# Antibody Fv mutations against a RelE/ParE family toxin

The target is a bacterial type II toxin-antitoxin system toxin of the RelE/ParE family.

Target sequence: MPKLEFTNAALRDYKKLASAMIDRINRSIDGLETNPLPPGHRKFTAEETLYRVRVGDYRIIYDYHDGSDTLTVTRIRHRREVYR

Starting Fv, with residues numbered sequentially along each chain: VH: QVQLQQSGAEVMKPGASVKISCKGTGYTFTDYWMEWVKQRPGHGLERIGEILPYSGLTNYNEKFRGKATFTADKSSKTAYMQLSSLTSEDSAVYYCARNDPDLFAMDYWGQGTSVTVSS VL: DVLMTQTPLSLPVSLGDQASISCRSSQSVLDSEGENWLEWYLQKPGQSPKLLIYKASNRASGVPDRFSGSGSGTDFTLKISRVEAEDLGVYYCFQSDKAPDTFGGGTKLEIK

All structures and outcomes described here are computed predictions, and none comes from an experiment.

## Step 1: light-chain p.Asp31Gln

With light-chain p.Asp31Gln, predicted binding is weaker than for the starting design, which remains the incumbent. Asp31, in CDR-L1, only grazes the target's Arg12. Glutamine is longer and uncharged, so a loose attraction to the arginine may be lost, but the variant has no reliable pose in which to check this.

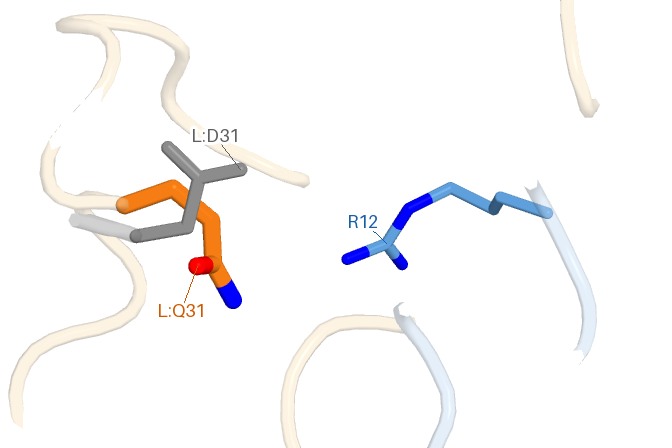
Light-chain p.Asp31Gln is laid onto the earlier design's pose near the target's Arg12, with the old side chain gray, the new one orange and the target blue. Throughout, dashed lines are the polar contacts of just the one model drawn; the text goes by what most predictions agree on, which may be fewer bonds.

## Step 2: heavy-chain p.Trp33Phe + p.Phe104Asp

Heavy-chain p.Trp33Phe + p.Phe104Asp is predicted to diminish binding greatly, and neither mutation is kept. In the incumbent, Trp33 of CDR-H1 rests on the target's Leu11, Tyr14 and Lys15, while Phe104 of CDR-H3 lies against its Arg12, Lys15 and Lys16. The pair shrinks one aromatic side chain and replaces the other with a small acid, plausibly removing much of the packing on this helical surface. The variant cannot be placed with confidence, and the two effects cannot be separated here.

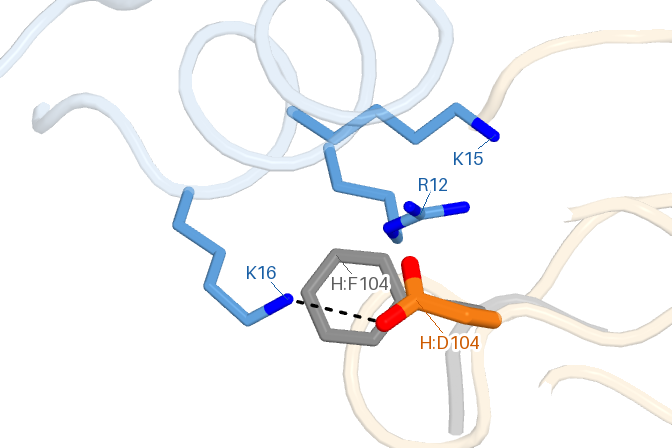
Heavy-chain p.Phe104Asp is shown with the target's Arg12, Lys15 and Lys16.

## Step 3: heavy-chain p.Leu57Phe + light-chain p.Ser96Asp

Predicted binding is essentially unchanged by heavy-chain p.Leu57Phe + light-chain p.Ser96Asp, so the incumbent stands. Leu57 of CDR-H2 packs against the target's Phe6 and Tyr14. Phenylalanine preserves this hydrophobic contact and also reaches the target's Leu11, but heavy-chain Tyr54 loses its packing and hydrogen bond with the target's Asp23. Gain and loss may cancel. In CDR-L3, Asp96 keeps the hydrogen bonds that Ser96 makes to the target's Asn8 and Arg12, as suits bonds formed through the backbone.

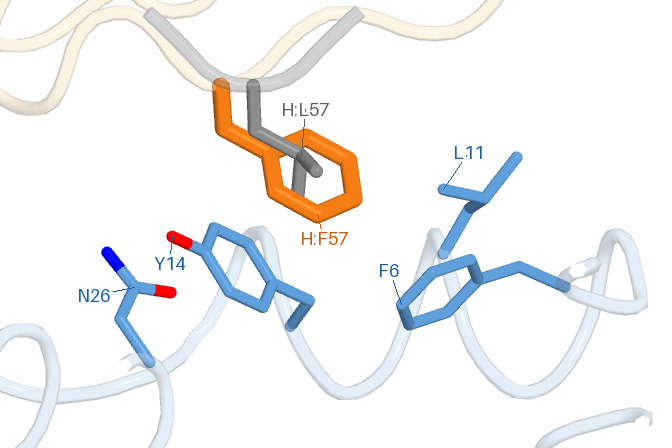
Heavy-chain p.Leu57Phe appears among the target's Phe6, Leu11, Tyr14 and Asn26.

## Step 4: heavy-chain p.Asn99Gln + p.Phe104Glu

The modelled interaction gets much weaker with heavy-chain p.Asn99Gln + p.Phe104Glu, and the pair is dropped. In the incumbent's CDR-H3, Asn99 lies at the edge of contact with the target's Lys15, and Phe104 covers the target's Arg12, Lys15 and Lys16. Glutamate complements those residues in charge, but it lacks a flat surface for their long aliphatic stems. Losing the ring is a plausible cause, although the longer Gln99 may contribute and no dependable pose emerges.

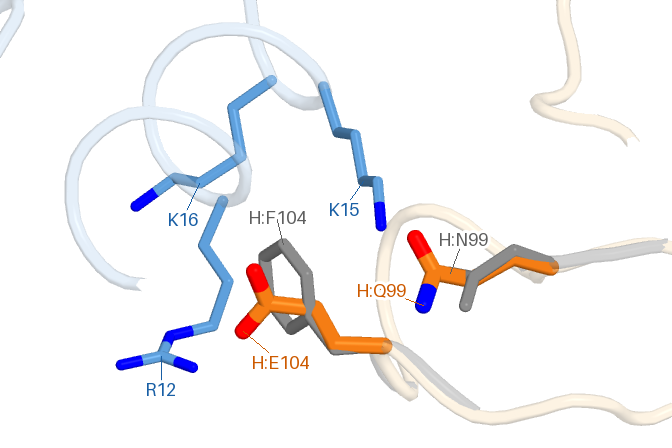
Heavy-chain p.Asn99Gln + p.Phe104Glu is overlaid on the earlier design's pose beside the target's Arg12, Lys15 and Lys16.

## Step 5: light-chain p.Ala99Glu

Light-chain p.Ala99Glu makes predicted binding far weaker and is set aside. Ala99 of CDR-L3 only brushes the target's Asn8, which does little to explain so large an effect, and the variant's placement is uncertain. A longer, charged side chain may crowd the loop or be poorly solvated there.

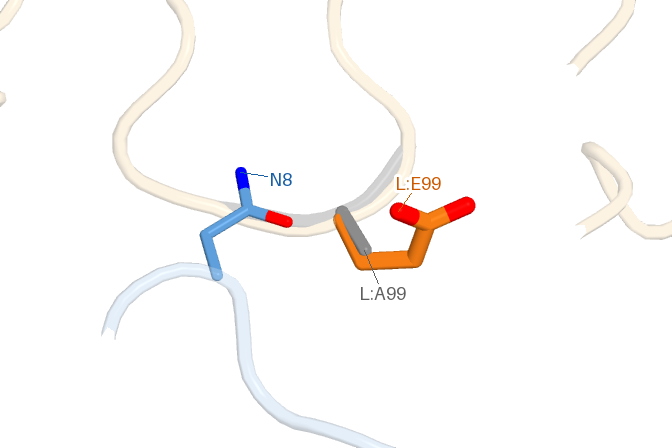
Light-chain p.Ala99Glu is superimposed on the earlier design's pose next to the target's Asn8.

## Step 6: heavy-chain p.Pro101Leu

Heavy-chain p.Pro101Leu is predicted to diminish binding, leaving the starting design as the incumbent. Pro101 of CDR-H3 makes only marginal contact with the target's Lys15 and Lys16. A branched hydrophobic side chain may be ill suited to this charged edge, but with no trustworthy pose for the variant, the cause stays open.

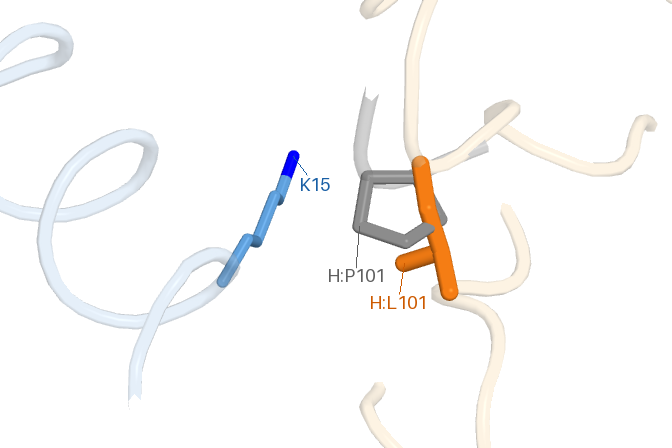
Heavy-chain p.Pro101Leu is drawn near the target's Lys15.

## Step 7: light-chain p.Ser96Asn + p.Asp97Trp

Under light-chain p.Ser96Asn + p.Asp97Trp, the modelled interaction gets far weaker, and both mutations are discarded. The incumbent's Ser96 forms backbone hydrogen bonds with the target's Asn8 and Arg12, and its neighbour Asp97 lightly touches the same residues. A bulky indole could distort this stretch of CDR-L3 and pull the backbone out of register. That is conjecture, since the mutations come together and the variant adopts no convincing pose.

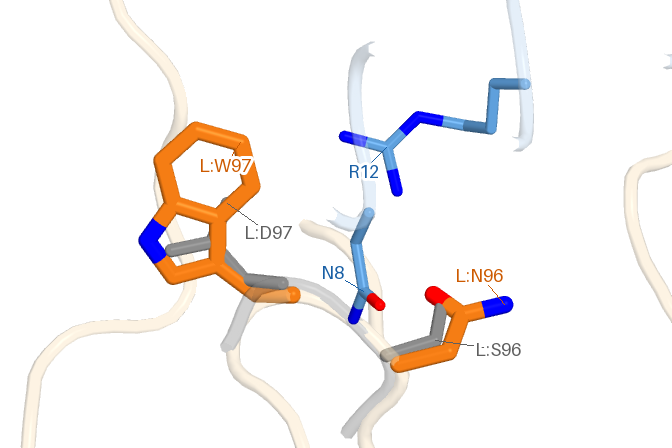
Light-chain p.Ser96Asn + p.Asp97Trp is shown with the target's Asn8 and Arg12.

## Step 8: light-chain p.Asp97Asn

Light-chain p.Asp97Asn leaves predicted binding about the same and is not adopted. Like the aspartate, Asn97 has only glancing contact with the target's Asn8 and Arg12. The mutation removes a charge while preserving size and shape, which suggests that this charge contributes little despite the nearby arginine.

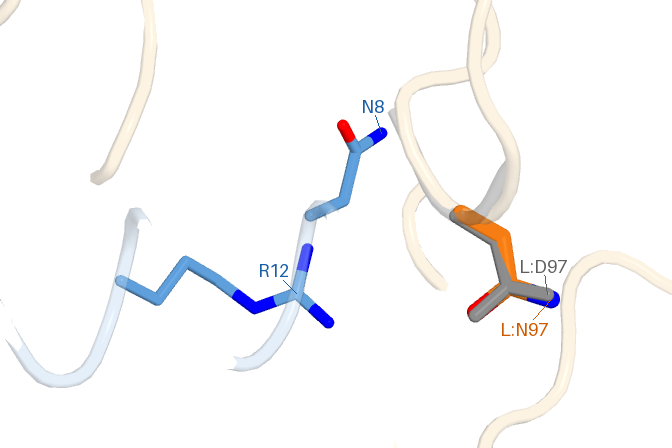
Light-chain p.Asp97Asn sits alongside the target's Asn8 and Arg12.

## Step 9: heavy-chain p.Trp33His + light-chain p.Asp101Ser

Heavy-chain p.Trp33His + light-chain p.Asp101Ser is predicted to boost binding, and this variant becomes the incumbent. His33 gives up the tryptophan's contact with the target's Leu11 but still packs on its Tyr14 and Lys15. In CDR-L3, Ser101 hydrogen-bonds to the target's Asn8, as the aspartate did.

Heavy-chain Asn99, though not mutated, now packs against the target's Lys15 and forms a hydrogen bond with it. The smaller ring may let the lysine settle closer to CDR-H3, while serine may satisfy the target's Asn8 without the cost of desolvating a charge. Neither mutation is tested alone, so the gain belongs to the pair.

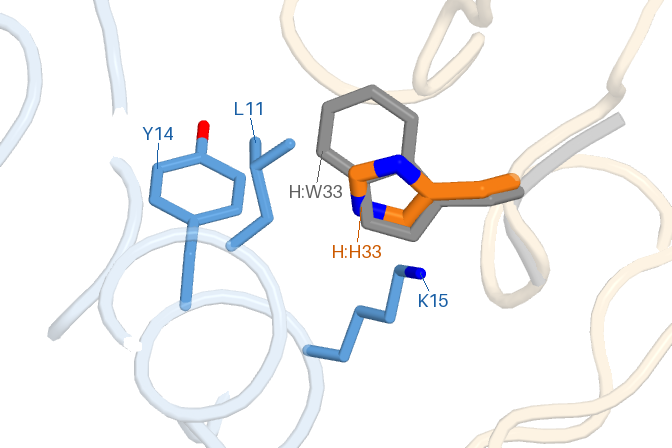
Heavy-chain p.Trp33His is shown against the target's Leu11, Tyr14 and Lys15.

## Step 10: heavy-chain p.Phe104Asp

Predicted binding is much weaker with heavy-chain p.Phe104Asp alone, so Phe104 stays. The aspartate still packs on the target's Arg12, and it replaces the ring's packing on the target's Lys15 and Lys16 with salt bridges. Meanwhile, heavy-chain Glu50 loses its own salt bridge to Lys15.

The new ion pairs apparently fail to repay these losses. Charged groups must shed water to pair, whereas a phenyl ring can bury the stems of basic residues and leave their tips free for other partners. This reading also fits steps 2 and 4, which put an acid at the same position.

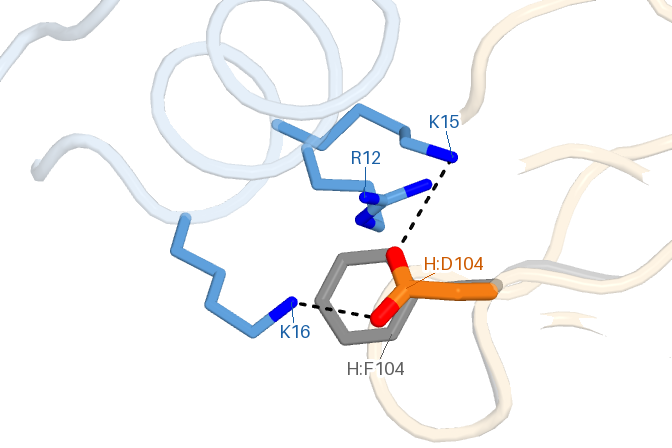
Heavy-chain p.Phe104Asp faces the target's Arg12, Lys15 and Lys16.

## Step 11: heavy-chain p.Asn99Tyr + light-chain p.Lys98Gly

The modelled interaction gets weaker with heavy-chain p.Asn99Tyr + light-chain p.Lys98Gly, and the incumbent is retained. Tyr99 packs on the target's Lys15 but lacks the asparagine's hydrogen bond. Heavy-chain Glu35 gains a salt bridge to that lysine, while heavy-chain Phe104 stops packing on it, suggesting that the larger ring rearranges the site unfavorably. Light-chain position 98 barely reaches the target's Asn8 before or after, though glycine could loosen CDR-L3 and share responsibility.

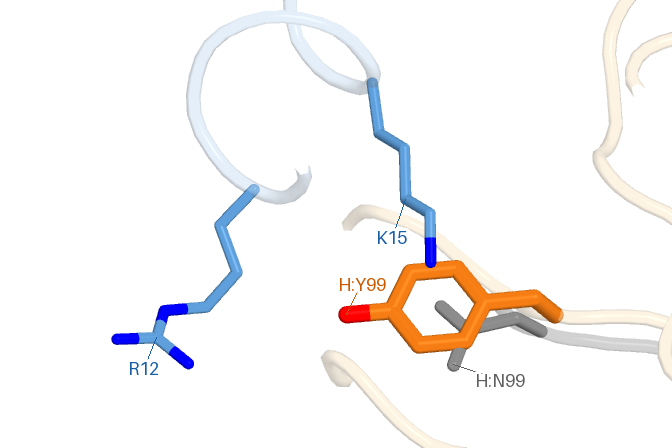
Heavy-chain p.Asn99Tyr is drawn with the target's Arg12 and Lys15.

## Step 12: heavy-chain p.Pro101Lys

With heavy-chain p.Pro101Lys, predicted binding is stronger, and the mutation joins the incumbent. Lys101, like the proline, only skims the target's Lys15 and Lys16, so the contacts do not explain the gain. A flexible, well-solvated side chain may suit this edge of CDR-H3 better than the leucine of step 6, although that was tested in an earlier background. Evidently, being near the target's lysines does not rule out a positive charge.

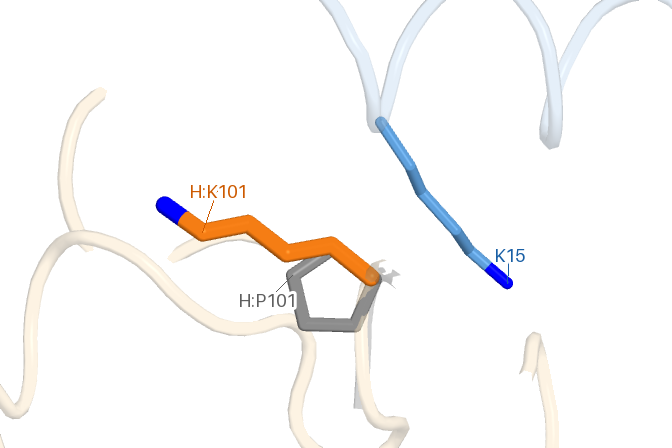
Heavy-chain p.Pro101Lys appears near the target's Lys15.

## Step 13: heavy-chain p.Leu57Asp

Heavy-chain p.Leu57Asp is predicted to diminish binding sharply and is not carried forward. Asp57 trades the leucine's packing on the target's Phe6 and Tyr14 for hydrogen bonds to its Tyr14 and Asn26. Heavy-chain Ser55 loses its hydrogen bond to Tyr14, and heavy-chain Asn59 comes away from the target's Leu11. A like-charge approach between heavy-chain Glu62 and the target's Glu5 also disappears, but any relief is insufficient. Polar bonds seem a poor substitute for covering this aromatic patch.

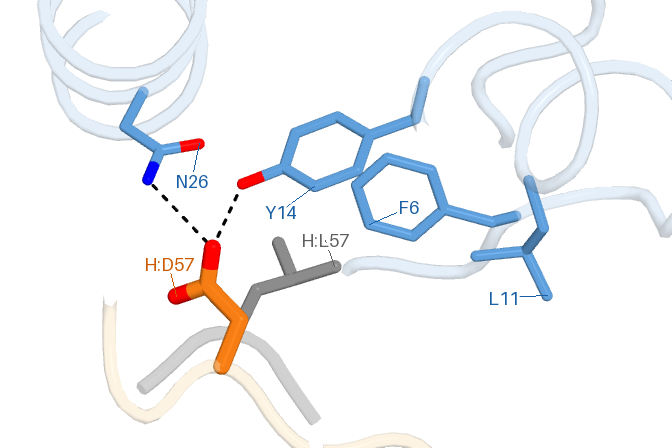
Heavy-chain p.Leu57Asp is shown among the target's Phe6, Leu11, Tyr14 and Asn26.

## Step 14: heavy-chain p.Asn59Arg

Heavy-chain p.Asn59Arg yields weaker predicted binding, so the incumbent keeps Asn59. This CDR-H2 asparagine packs on the target's Leu11, and arginine extends the contact to the target's Phe6. However, it forms no salt bridge, and heavy-chain Asn99 loses its packing on the target's Lys15. An unpaired charge beside hydrophobic residues may cost more than the added surface returns.

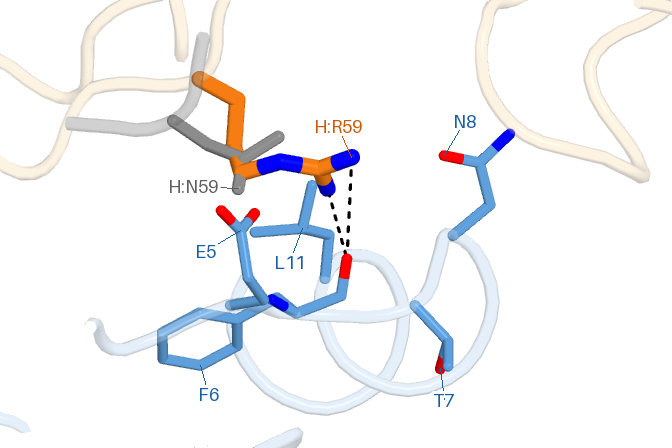
Heavy-chain p.Asn59Arg is drawn with the target's Glu5, Phe6, Thr7, Asn8 and Leu11.

## Step 15: light-chain p.Asp97Ser

The modelled interaction holds roughly steady with light-chain p.Asp97Ser, and the incumbent is unchanged. Ser97 stays on the fringe of the target's Asn8 and Arg12, as the aspartate does. Together with step 8, this suggests that small polar residues are interchangeable here. Heavy-chain Asn99 again loses its packing on the target's Lys15, so that loss alone probably does not explain step 14.

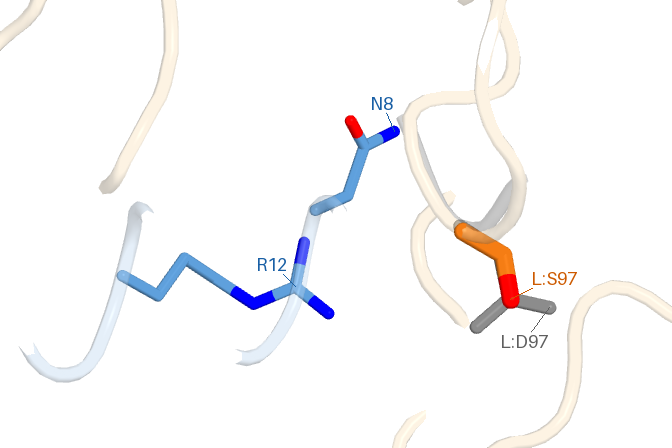
Light-chain p.Asp97Ser lies beside the target's Asn8 and Arg12.

## Step 16: light-chain p.Ser96Asn

Light-chain p.Ser96Asn has no appreciable effect on predicted binding and is not kept. Asn96 preserves the backbone hydrogen bonds to the target's Asn8 and Arg12 and adds a side-chain bond to Asn8. Heavy-chain Arg65 also ceases to lie near the target's like-charged Lys3. The extra hydrogen bond may merely replace one with water. Tolerance of Asn96 points to Trp97 as the likelier problem in step 7, though the backgrounds differ.

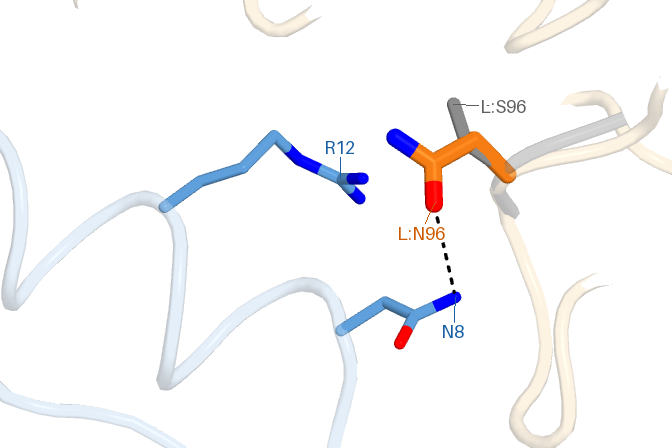
Light-chain p.Ser96Asn is shown next to the target's Asn8 and Arg12.

## Step 17: heavy-chain p.Leu57Gly

The modelled interaction gets much weaker with heavy-chain p.Leu57Gly, and the leucine stays. Glycine keeps no stable contact with the target, abandoning its Phe6 and Tyr14, and heavy-chain Asn99 no longer packs on the target's Lys15. Because glycine and aspartate both fare badly while phenylalanine is tolerated in step 3, hydrophobic bulk appears to be what position 57 supplies.

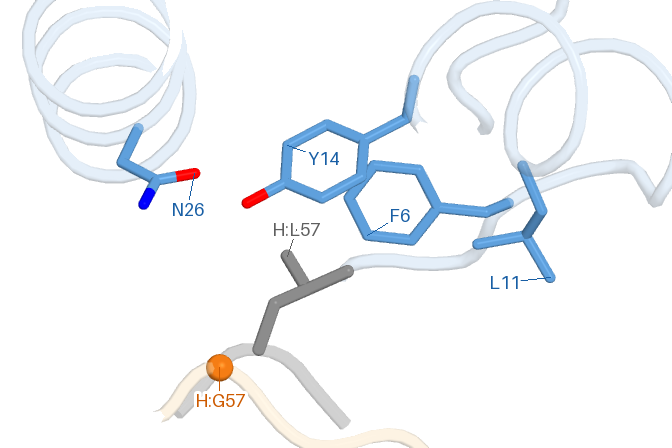
Heavy-chain p.Leu57Gly is drawn with the target's Phe6, Leu11, Tyr14 and Asn26.

## Step 18: heavy-chain p.Leu52Ser

Heavy-chain p.Leu52Ser is predicted to boost binding and enters the incumbent. Leu52 of CDR-H2 packs on the target's Tyr14, whereas serine scarcely reaches it, and no new contact accounts for the gain. One possibility is that the smaller side chain eases crowding around the tyrosine, which heavy-chain His33 and Leu57 already cover.

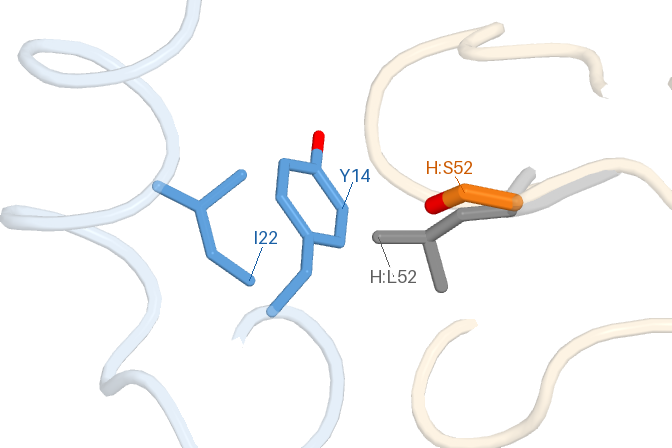
Heavy-chain p.Leu52Ser appears with the target's Tyr14 and Ile22.

## The resulting design

The best design carries heavy-chain p.Trp33His + p.Leu52Ser + p.Pro101Lys and light-chain p.Asp101Ser. Its predicted binding is far stronger than that of the starting Fv, and its interface is modelled with confidence.

Final Fv sequence: VH: QVQLQQSGAEVMKPGASVKISCKGTGYTFTDYHMEWVKQRPGHGLERIGEISPYSGLTNYNEKFRGKATFTADKSSKTAYMQLSSLTSEDSAVYYCARNDKDLFAMDYWGQGTSVTVSS VL: DVLMTQTPLSLPVSLGDQASISCRSSQSVLDSEGENWLEWYLQKPGQSPKLLIYKASNRASGVPDRFSGSGSGTDFTLKISRVEAEDLGVYYCFQSDKAPSTFGGGTKLEIK

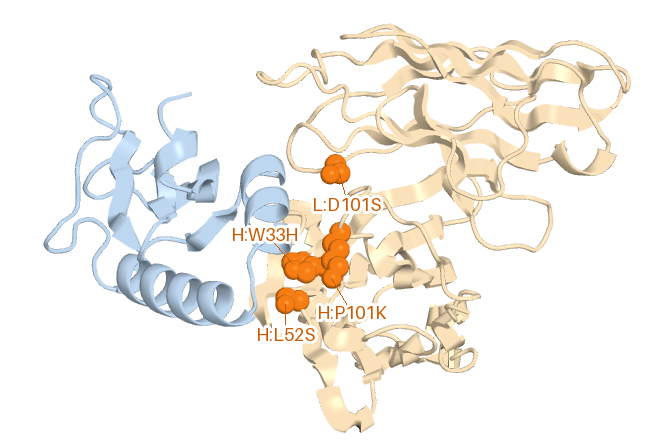
The whole final complex shows the target in pale blue and the binder in pale orange, with the side chains that differ from the start as orange spheres.

## What the target wants from a binder

The predictions favor nonpolar cover at two sites. Heavy-chain Phe104 lays an aromatic ring against the target's Arg12, Lys15 and Lys16, and heavy-chain position 57 needs a hydrophobic side chain, leucine or possibly phenylalanine, on the target's Phe6 and Tyr14.

Around these, the favored side chains are mostly compact and polar. On the heavy chain, His33 and Asn99 join the Glu50 salt bridge around the target's Lys15, Ser52 leaves room beside its Tyr14, and Asn59 rests on its Leu11. Lysine is favored at heavy-chain 101 for reasons that remain unclear. On the light chain, Ser101 and the backbone of residue 96 hydrogen-bond to the target's Asn8, and small polar residues are tolerated at 96 and 97.

Other contacts appear in the final model but are never tested by mutation. Heavy-chain Tyr54 packs on the target's Ser19, Ile22 and Asp23, and heavy-chain Ser55 bonds to its Tyr14 and Asn26. Light-chain Trp37 rests on the target's Arg12, and light-chain Glu33 pairs with its Arg75 and Arg77.

On the heavy chain, the predictions argue against acids at 57 and 104, glycine at 57, arginine at 59 and leucine at 101. On the light chain, they disfavor glutamine at 31, glutamate at 99 and probably tryptophan at 97. Above all, they favor keeping the packing at the two nonpolar sites over exchanging it for new salt bridges or hydrogen bonds.